# Design review: a minibinder against PilT

The starting design is an 87-residue minibinder that lays two helices against the twitching motility protein PilT from Lentisphaerota.

Target sequence: MKSIDTNILVRFLVGDDAAQAEIVRKTFERAERRGDSYFVCTAVVLELIWVLESVYELSGDEIRMSFEKMLQLPVLEFENRDIIAKLVESDRRHILDLPDLLIGLNAKIHGCDTTLTFDKKASGSTLFELLH

Starting design: GSRYEELMEIIGEQAEAEREARRIQRRKIREALERGEISPEEARERRRAFRREVIRRGLETWRRIQREGLPVEEAKRLIREAMRELV

Computed backbone of the complex, before any changes:
Amino acid sequence: MKSIDTNILVRFLVGDDAAQAEIVRKTFERAERRGDSYFVCTAVVLELIWVLESVYELSGDEIRMSFEKMLQLPVLEFENRDIIAKLVESDRRHILDLPDLLIGLNAKIHGCDTTLTFDKKASGSTLFELLH
Amino acid sequence: GSRYEELMEIIGEQAEAEREARRIQRRKIREALERGEISPEEARERRRAFRREVIRRGLETWRRIQREGLPVEEAKRLIREAMRELV
């Protein structure tokens, strides 16, 4: 099984490079026909959120919709599918932005009680704890 | 299975409709720039704004297709209509 980096997912979701987007779509189509999949690690998920927000100016809601679409594709095998599902299900009124939510959830599944932060807003979430 | 094949078919149609919308808009922006109606900076801004709108409309259309369980041919028609409305 091979992994894919952030740029491949960007071309799939955004399609702003027509040639690369076509290569990616055909690659996913061939993988589907063969029953193959590609690994998407949590670091790539975090980078993708930042790229979609900072480069493509997508809202948190639009980023959630992007992951909702990707979760429906068996060709994409996420390192932790439950974290992705939680990102998609998060309310836009949630205290944490999506990168912080991902960071906090990832720490929890690795057995951490909380994640320390200087961010007073983030510390309003039970996933985070303010460092004094 | 057969549902994944249907999803990939819908994705392919969406990509084609989005590509066509971008092609049409790129032509419109190029022509406006050549006529002196907009600056190079305004052209770049319009390209970025349209790129966001295509992504947004595509994601909204995808979500609707999935939540309503639309058949493949209806989904394709909805995608084509959604992208034509942008241009």

On the binder's first helix, Tyr4, Met8 and Ile11 cover a patch that includes target Phe12, Phe28, Leu73 and Pro74. On the second, Ile55 rests against target Val14, Tyr56 and Leu58, while Leu59, Trp62 and Arg63 follow the target helix running from Glu62 to Gln72. Binder Arg19, Arg51 and Arg63 add salt bridges.

All structures here are models, and the binding outcomes are predictions drawn from them rather than measurements. Each candidate is built on, and compared with, the incumbent, the best design so far.

## 1. Ile55→Leu

The Ile55→Leu variant is predicted to be affinity-lowering. Leucine, on the second helix, meets the same target residues as isoleucine: Val14, Tyr56 and Leu58. Nearby, binder Arg56 gains polar contacts, but Leu59 loses target Glu62 and Glu60 loses target Met65. Moving the side chain's branch point may alter how the helix seats. Ile55 stays.

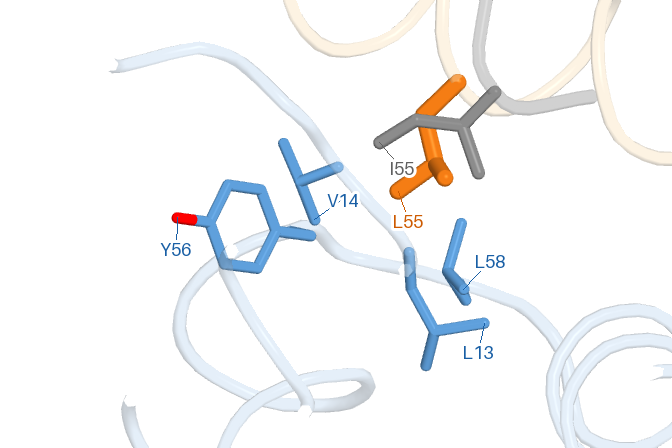
Ile55→Leu beside target Val14, Tyr56 and Leu58, with the old side chain gray, the new one orange and target residues blue. These views use one predicted model apiece and draw its polar contacts as dashes; a bond that most other predictions lack is treated as absent in the text.

## 2. Ile55→Val

Ile55→Val appears highly detrimental to predicted binding. The binder can no longer be placed reliably on the target. Valine keeps isoleucine's branching but is one carbon shorter, so it may underfill the hydrophobic patch at target Val14, Tyr56 and Leu58. The mutation is dropped.

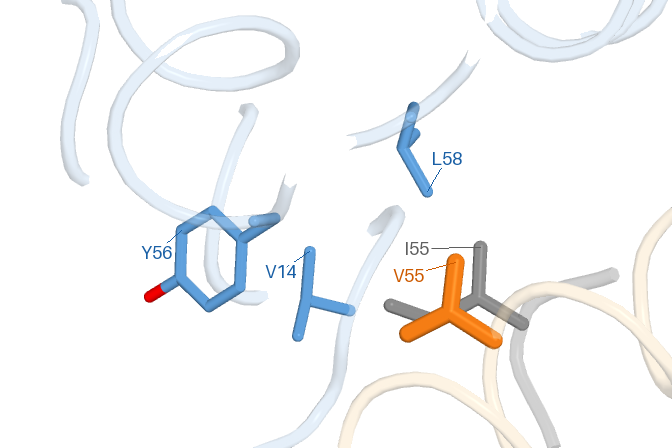
Ile55→Val with target Val14, Tyr56 and Leu58.

## 3. Arg56→Leu

The Arg56→Leu variant, set against the incumbent, is a weaker binder in the model. Both side chains lie against target Glu62, but leucine offers that acid no positive charge, a plausible cost. Binder Leu59 also loses contact with the same glutamate. Arg56 is retained.

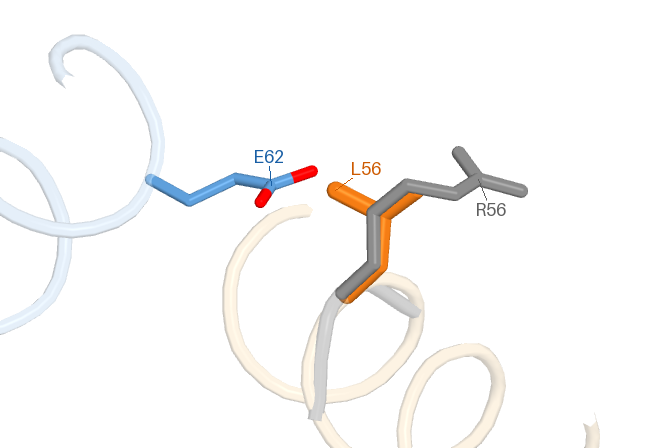
Arg56→Leu next to target Glu62.

## 4. Tyr4→Pro

Engineered into the incumbent, Tyr4→Pro tightens predicted binding. At the start of the first helix, tyrosine touches target Glu32, Leu73 and Pro74; proline keeps Glu32 and Pro74 only. Losing a contact does not explain a gain, though the bulky ring may be an awkward fit, and a helix's first turn accommodates proline well. This candidate becomes the incumbent.

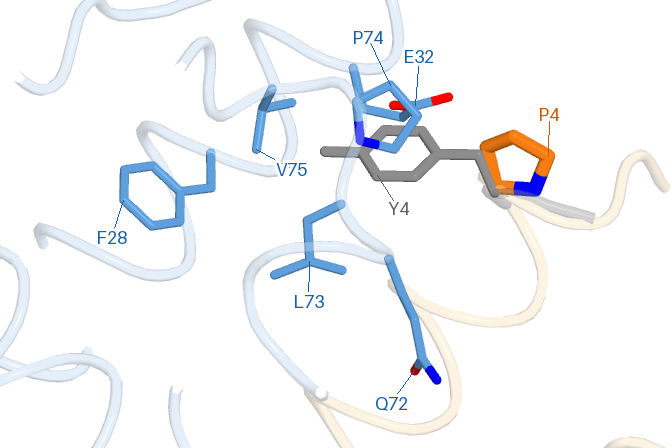
Tyr4→Pro near target Glu32, Leu73 and Pro74.

## 5. Pro4→Val/Ile55→Gln/Trp62→Phe

In comparison to the incumbent, the binder carrying Pro4→Val/Ile55→Gln/Trp62→Phe shows a large loss of predicted affinity. Val4 keeps proline's contacts. Gln55 leaves target Val14 and lies against Leu58 and Glu62. Phe62 holds target Lys69 and gains Met65, but gives up the packing and hydrogen bond to Gln72.

A polar amide at the hydrophobic position 55 is a reasonable suspect, although the three effects cannot be separated. None of the mutations is kept.

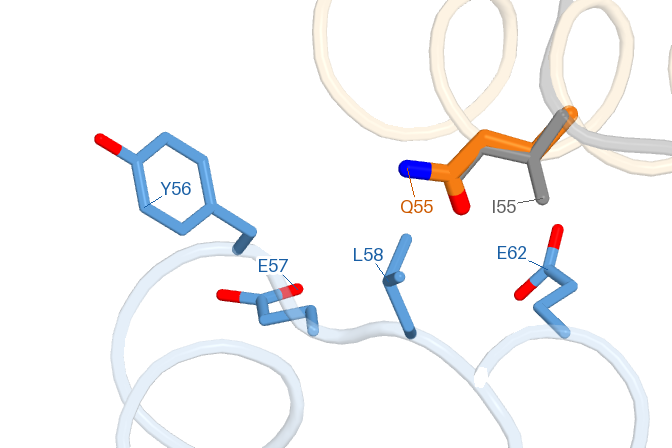
Ile55→Gln with target Tyr56, Leu58 and Glu62, the old binder laid onto the new pose.

## 6. Leu7→Phe

The Leu7→Phe variant is computed to be affinity-lowering. Leucine, on the first helix, only grazes target Gln72 and Leu73, whereas phenylalanine settles against Gln72. The contacts give no clear reason for the decline, but firmer contact with this polar residue evidently brings no net benefit. Leu7 remains.

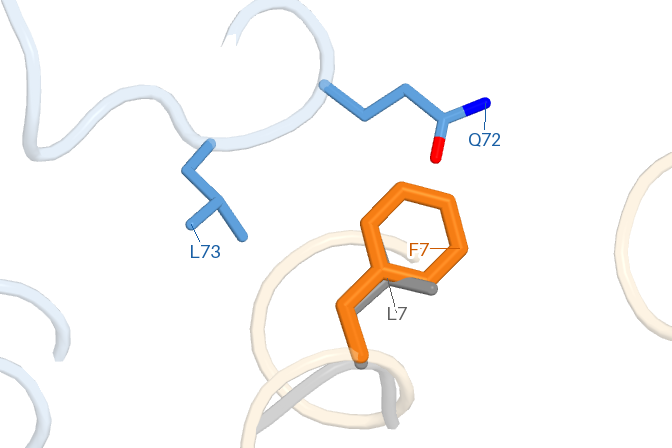
Leu7→Phe beside target Gln72 and Leu73.

## 7. Trp62→Met

Trp62→Met appears detrimental to binding in the model. Tryptophan spans target Lys69 and Gln72 and hydrogen-bonds to the latter; methionine reaches only Lys69. New polar contacts from binder Arg63, Gln66 and Arg67 do not compensate. A flat aromatic ring may cover the lysine's aliphatic stem better than a flexible chain does. The incumbent keeps Trp62.

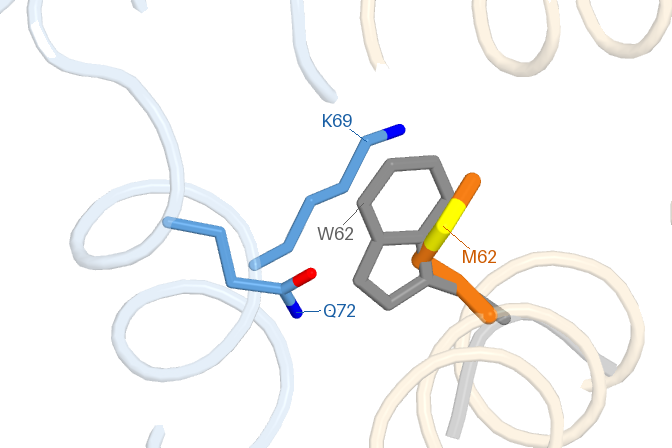
Trp62→Met with target Lys69 and Gln72.

## 8. Leu7→Met/Leu59→Lys/Gln66→Arg

The Leu7→Met/Leu59→Lys/Gln66→Arg variant is expected to be a far weaker binder than the incumbent. Its placement is too uncertain for contacts to be assigned. In the incumbent, Leu7 is peripheral, Gln66 touches target Gln72, and Leu59 sits on target Glu62 and Met65. Burying a lysine charge at 59 could be costly, but that mutation is not isolated. All three are discarded.

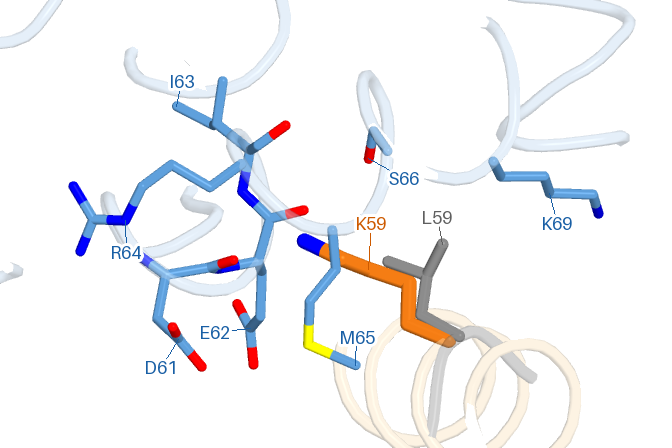
Leu59→Lys near target Glu62, Met65 and Ser66, the variant laid onto the earlier design's pose.

## 9. Glu60→Arg

Introduced into the incumbent, Glu60→Arg strengthens predicted binding. Either side chain rests on target Met65, and arginine forms no new salt bridge. The charge reversal probably suits a target helix that carries Asp61, Glu62 and Glu68. On the first helix, binder Glu5 gains a backbone hydrogen bond to target Glu32, though it also brings the two acids close. Arg60 is carried forward.

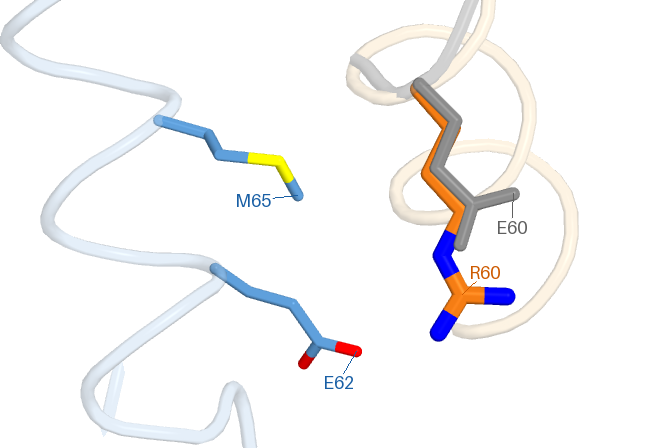
Glu60→Arg beside target Glu62 and Met65.

## 10. Pro4→Glu

In comparison to the incumbent, the binder carrying Pro4→Glu shows essentially no change in predicted affinity. Glutamate touches target Glu32 and Pro74 just as proline does, while binder Glu5 loses its backbone hydrogen bond. That such different residues perform alike suggests the earlier gain here comes mainly from removing tyrosine. Pro4 stays.

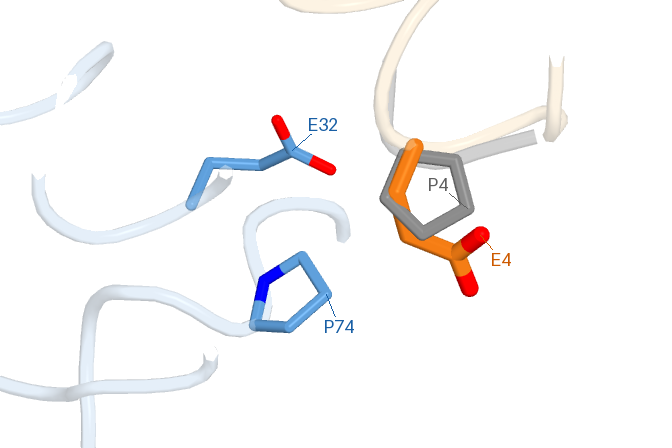
Pro4→Glu with target Glu32 and Pro74.

## 11. Gln14→Tyr

The Gln14→Tyr variant is predicted to be strongly affinity-lowering. Glutamine, on the first helix, hydrogen-bonds to target Lys69, while tyrosine finds no lasting partner on the target. Binder Glu5 also loses its backbone hydrogen bond. These losses may not account for so large a drop, and the ring itself could be hard to accommodate. Gln14 is retained.

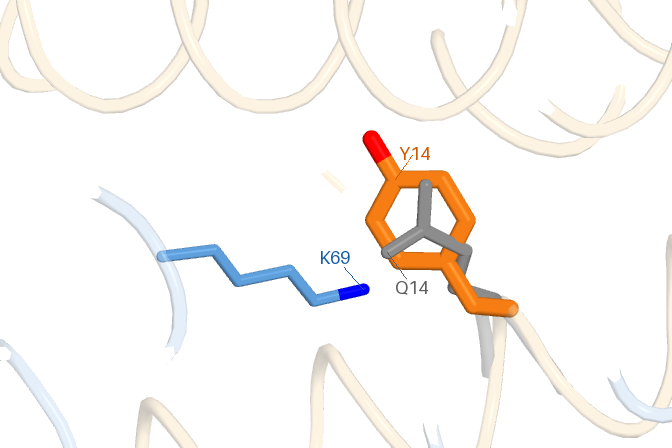
Gln14→Tyr near target Lys69.

## 12. Leu7→Trp/Leu59→Val/Arg67→Tyr

Leu7→Trp/Leu59→Val/Arg67→Tyr appears severely detrimental to predicted binding, and the model yields no dependable arrangement of the complex. Two large aromatics replace residues that only brush the target, Arg67 doing so at target Glu68. Valine shortens the side chain that spans target Glu62, Met65 and Ser66. Either added bulk or lost packing could be responsible. The incumbent stands.

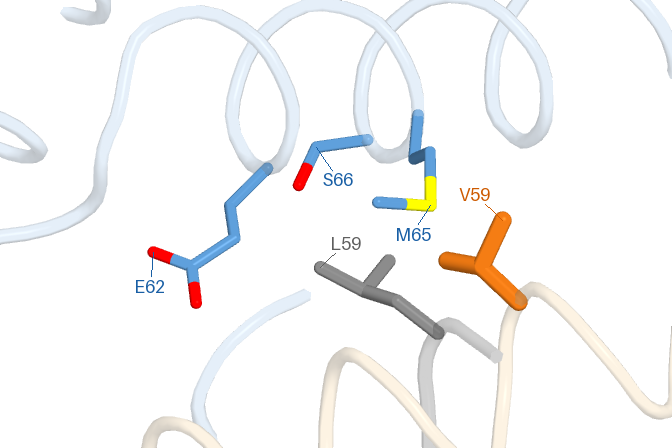
Leu59→Val with target Glu62, Met65 and Ser66.

## 13. Leu59→Tyr

The Leu59→Tyr variant, set against the incumbent, is a much weaker binder by prediction. This single mutation is enough to leave the binder's position unresolved. Leucine fits against target Glu62, Met65 and Ser66, where a long, rigid phenol probably lacks room. Leu59 stays.

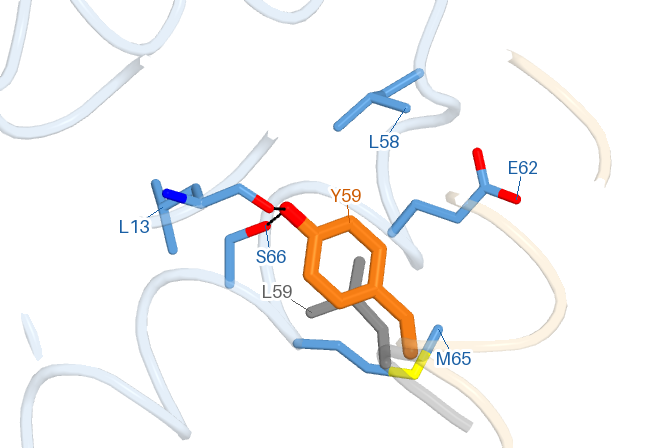
Leu59→Tyr among target Leu58, Glu62, Met65 and Ser66.

## 14. Glu5→Asp/Leu59→Phe/Arg63→Tyr

Built into the incumbent, Glu5→Asp/Leu59→Phe/Arg63→Tyr greatly loosens predicted binding. No trustworthy docked structure emerges. Asp5 retains the negative charge that lies near target Glu32, Phe59 puts another ring in leucine's place, and Tyr63 cannot reproduce arginine's salt bridge to target Glu68. The result echoes Leu59→Tyr, without singling out any one mutation. None is adopted.

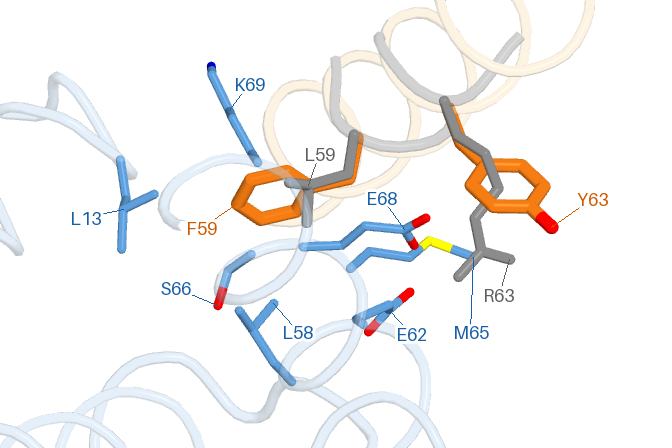
Leu59→Phe/Arg63→Tyr with target Glu62, Met65, Ser66 and Glu68.

## 15. Arg19→Glu/Trp62→Phe/Gln66→Val

In comparison to the incumbent, the binder carrying Arg19→Glu/Trp62→Phe/Gln66→Val shows a gain in predicted affinity. Position 19 is marginal by now: arginine skims target Ala18, and glutamate skims Gly15 and Ala18. Phe62 keeps a ring on target Lys69 but gives up Gln72, which Val66 contacts as glutamine did.

On the first helix, Ile11 gains target Lys69, Ala15 gains target Arg25, and Glu5 sheds both its hydrogen bond and its close charge repulsion with target Glu32. The helix may be seating better, though no single mutation can be credited. The hydrogen bonds from binder Trp62 and Gln14 both disappear, so neither seems essential, and the Gln14→Tyr penalty more likely involves the ring. All three mutations enter the incumbent.

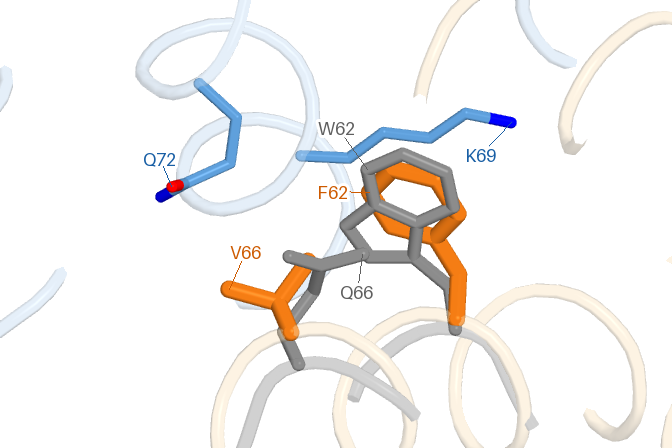
Trp62→Phe/Gln66→Val beside target Lys69 and Gln72.

## 16. Leu59→Arg

The Leu59→Arg variant is modelled as sharply affinity-lowering, with no convincing bound orientation. Although target Glu62 offers an opposite charge, the site also includes Met65 and Ser66 and seems to need leucine's compact, nonpolar shape. Leu59 is retained.

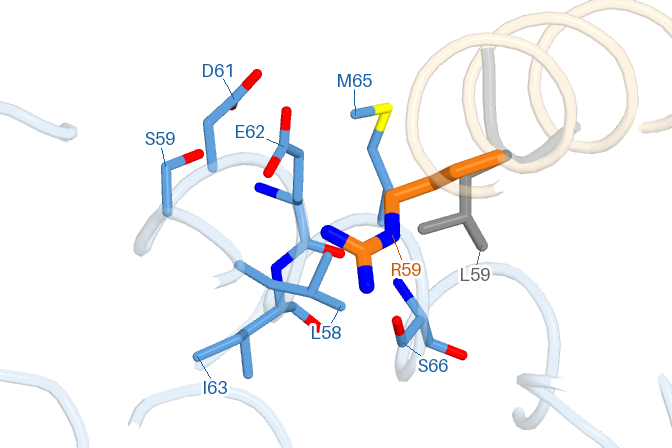
Leu59→Arg near target Glu62, Met65 and Ser66, the variant laid onto the earlier design's pose.

## What the predictions favor

The best design is candidate 15, which differs from the start by Tyr4→Pro/Arg19→Glu/Glu60→Arg/Trp62→Phe/Gln66→Val. It is predicted to bind far better, and its interface is modelled with confidence.

Final design: GSRPEELMEIIGEQAEAEEEARRIQRRKIREALERGEISPEEARERRRAFRREVIRRGLRTFRRIVREGLPVEEAKRLIREAMRELV

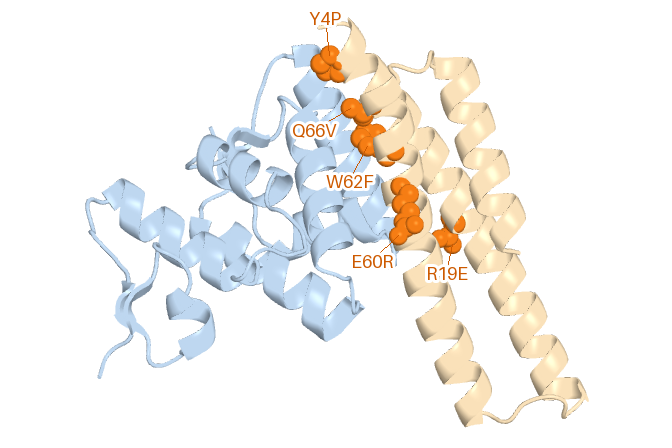
The final complex, with the target pale blue, the binder pale orange and side chains that differ from the start as orange spheres.

The predictions favor two closely fitted aliphatic anchors on the binder's second helix: isoleucine at 55, against target Val14, Tyr56 and Leu58, and leucine at 59, against target Glu62, Met65 and Ser66. Every candidate that alters either fares worse, including those with conservative swaps. An aromatic at binder position 62 appears to suit target Lys69, and phenylalanine serves in the company of Glu19 and Val66.

Around these anchors, positive charge suits the target's acids. Arginine is preferred to leucine at binder position 56 and to glutamate at 60. In the final model, binder Arg48 and Arg52 pair with target Glu57, Arg51 with target Asp16, and Arg63 and Arg67 with target Glu68.

On the first helix, Met8 and Ile11 cover target Phe28 and Phe12, though neither is varied, and position 4 accepts proline or glutamate. The changes to avoid are aromatic rings at binder positions 4, 7 and 14, any reshaping of 55, and bulk or charge at 59.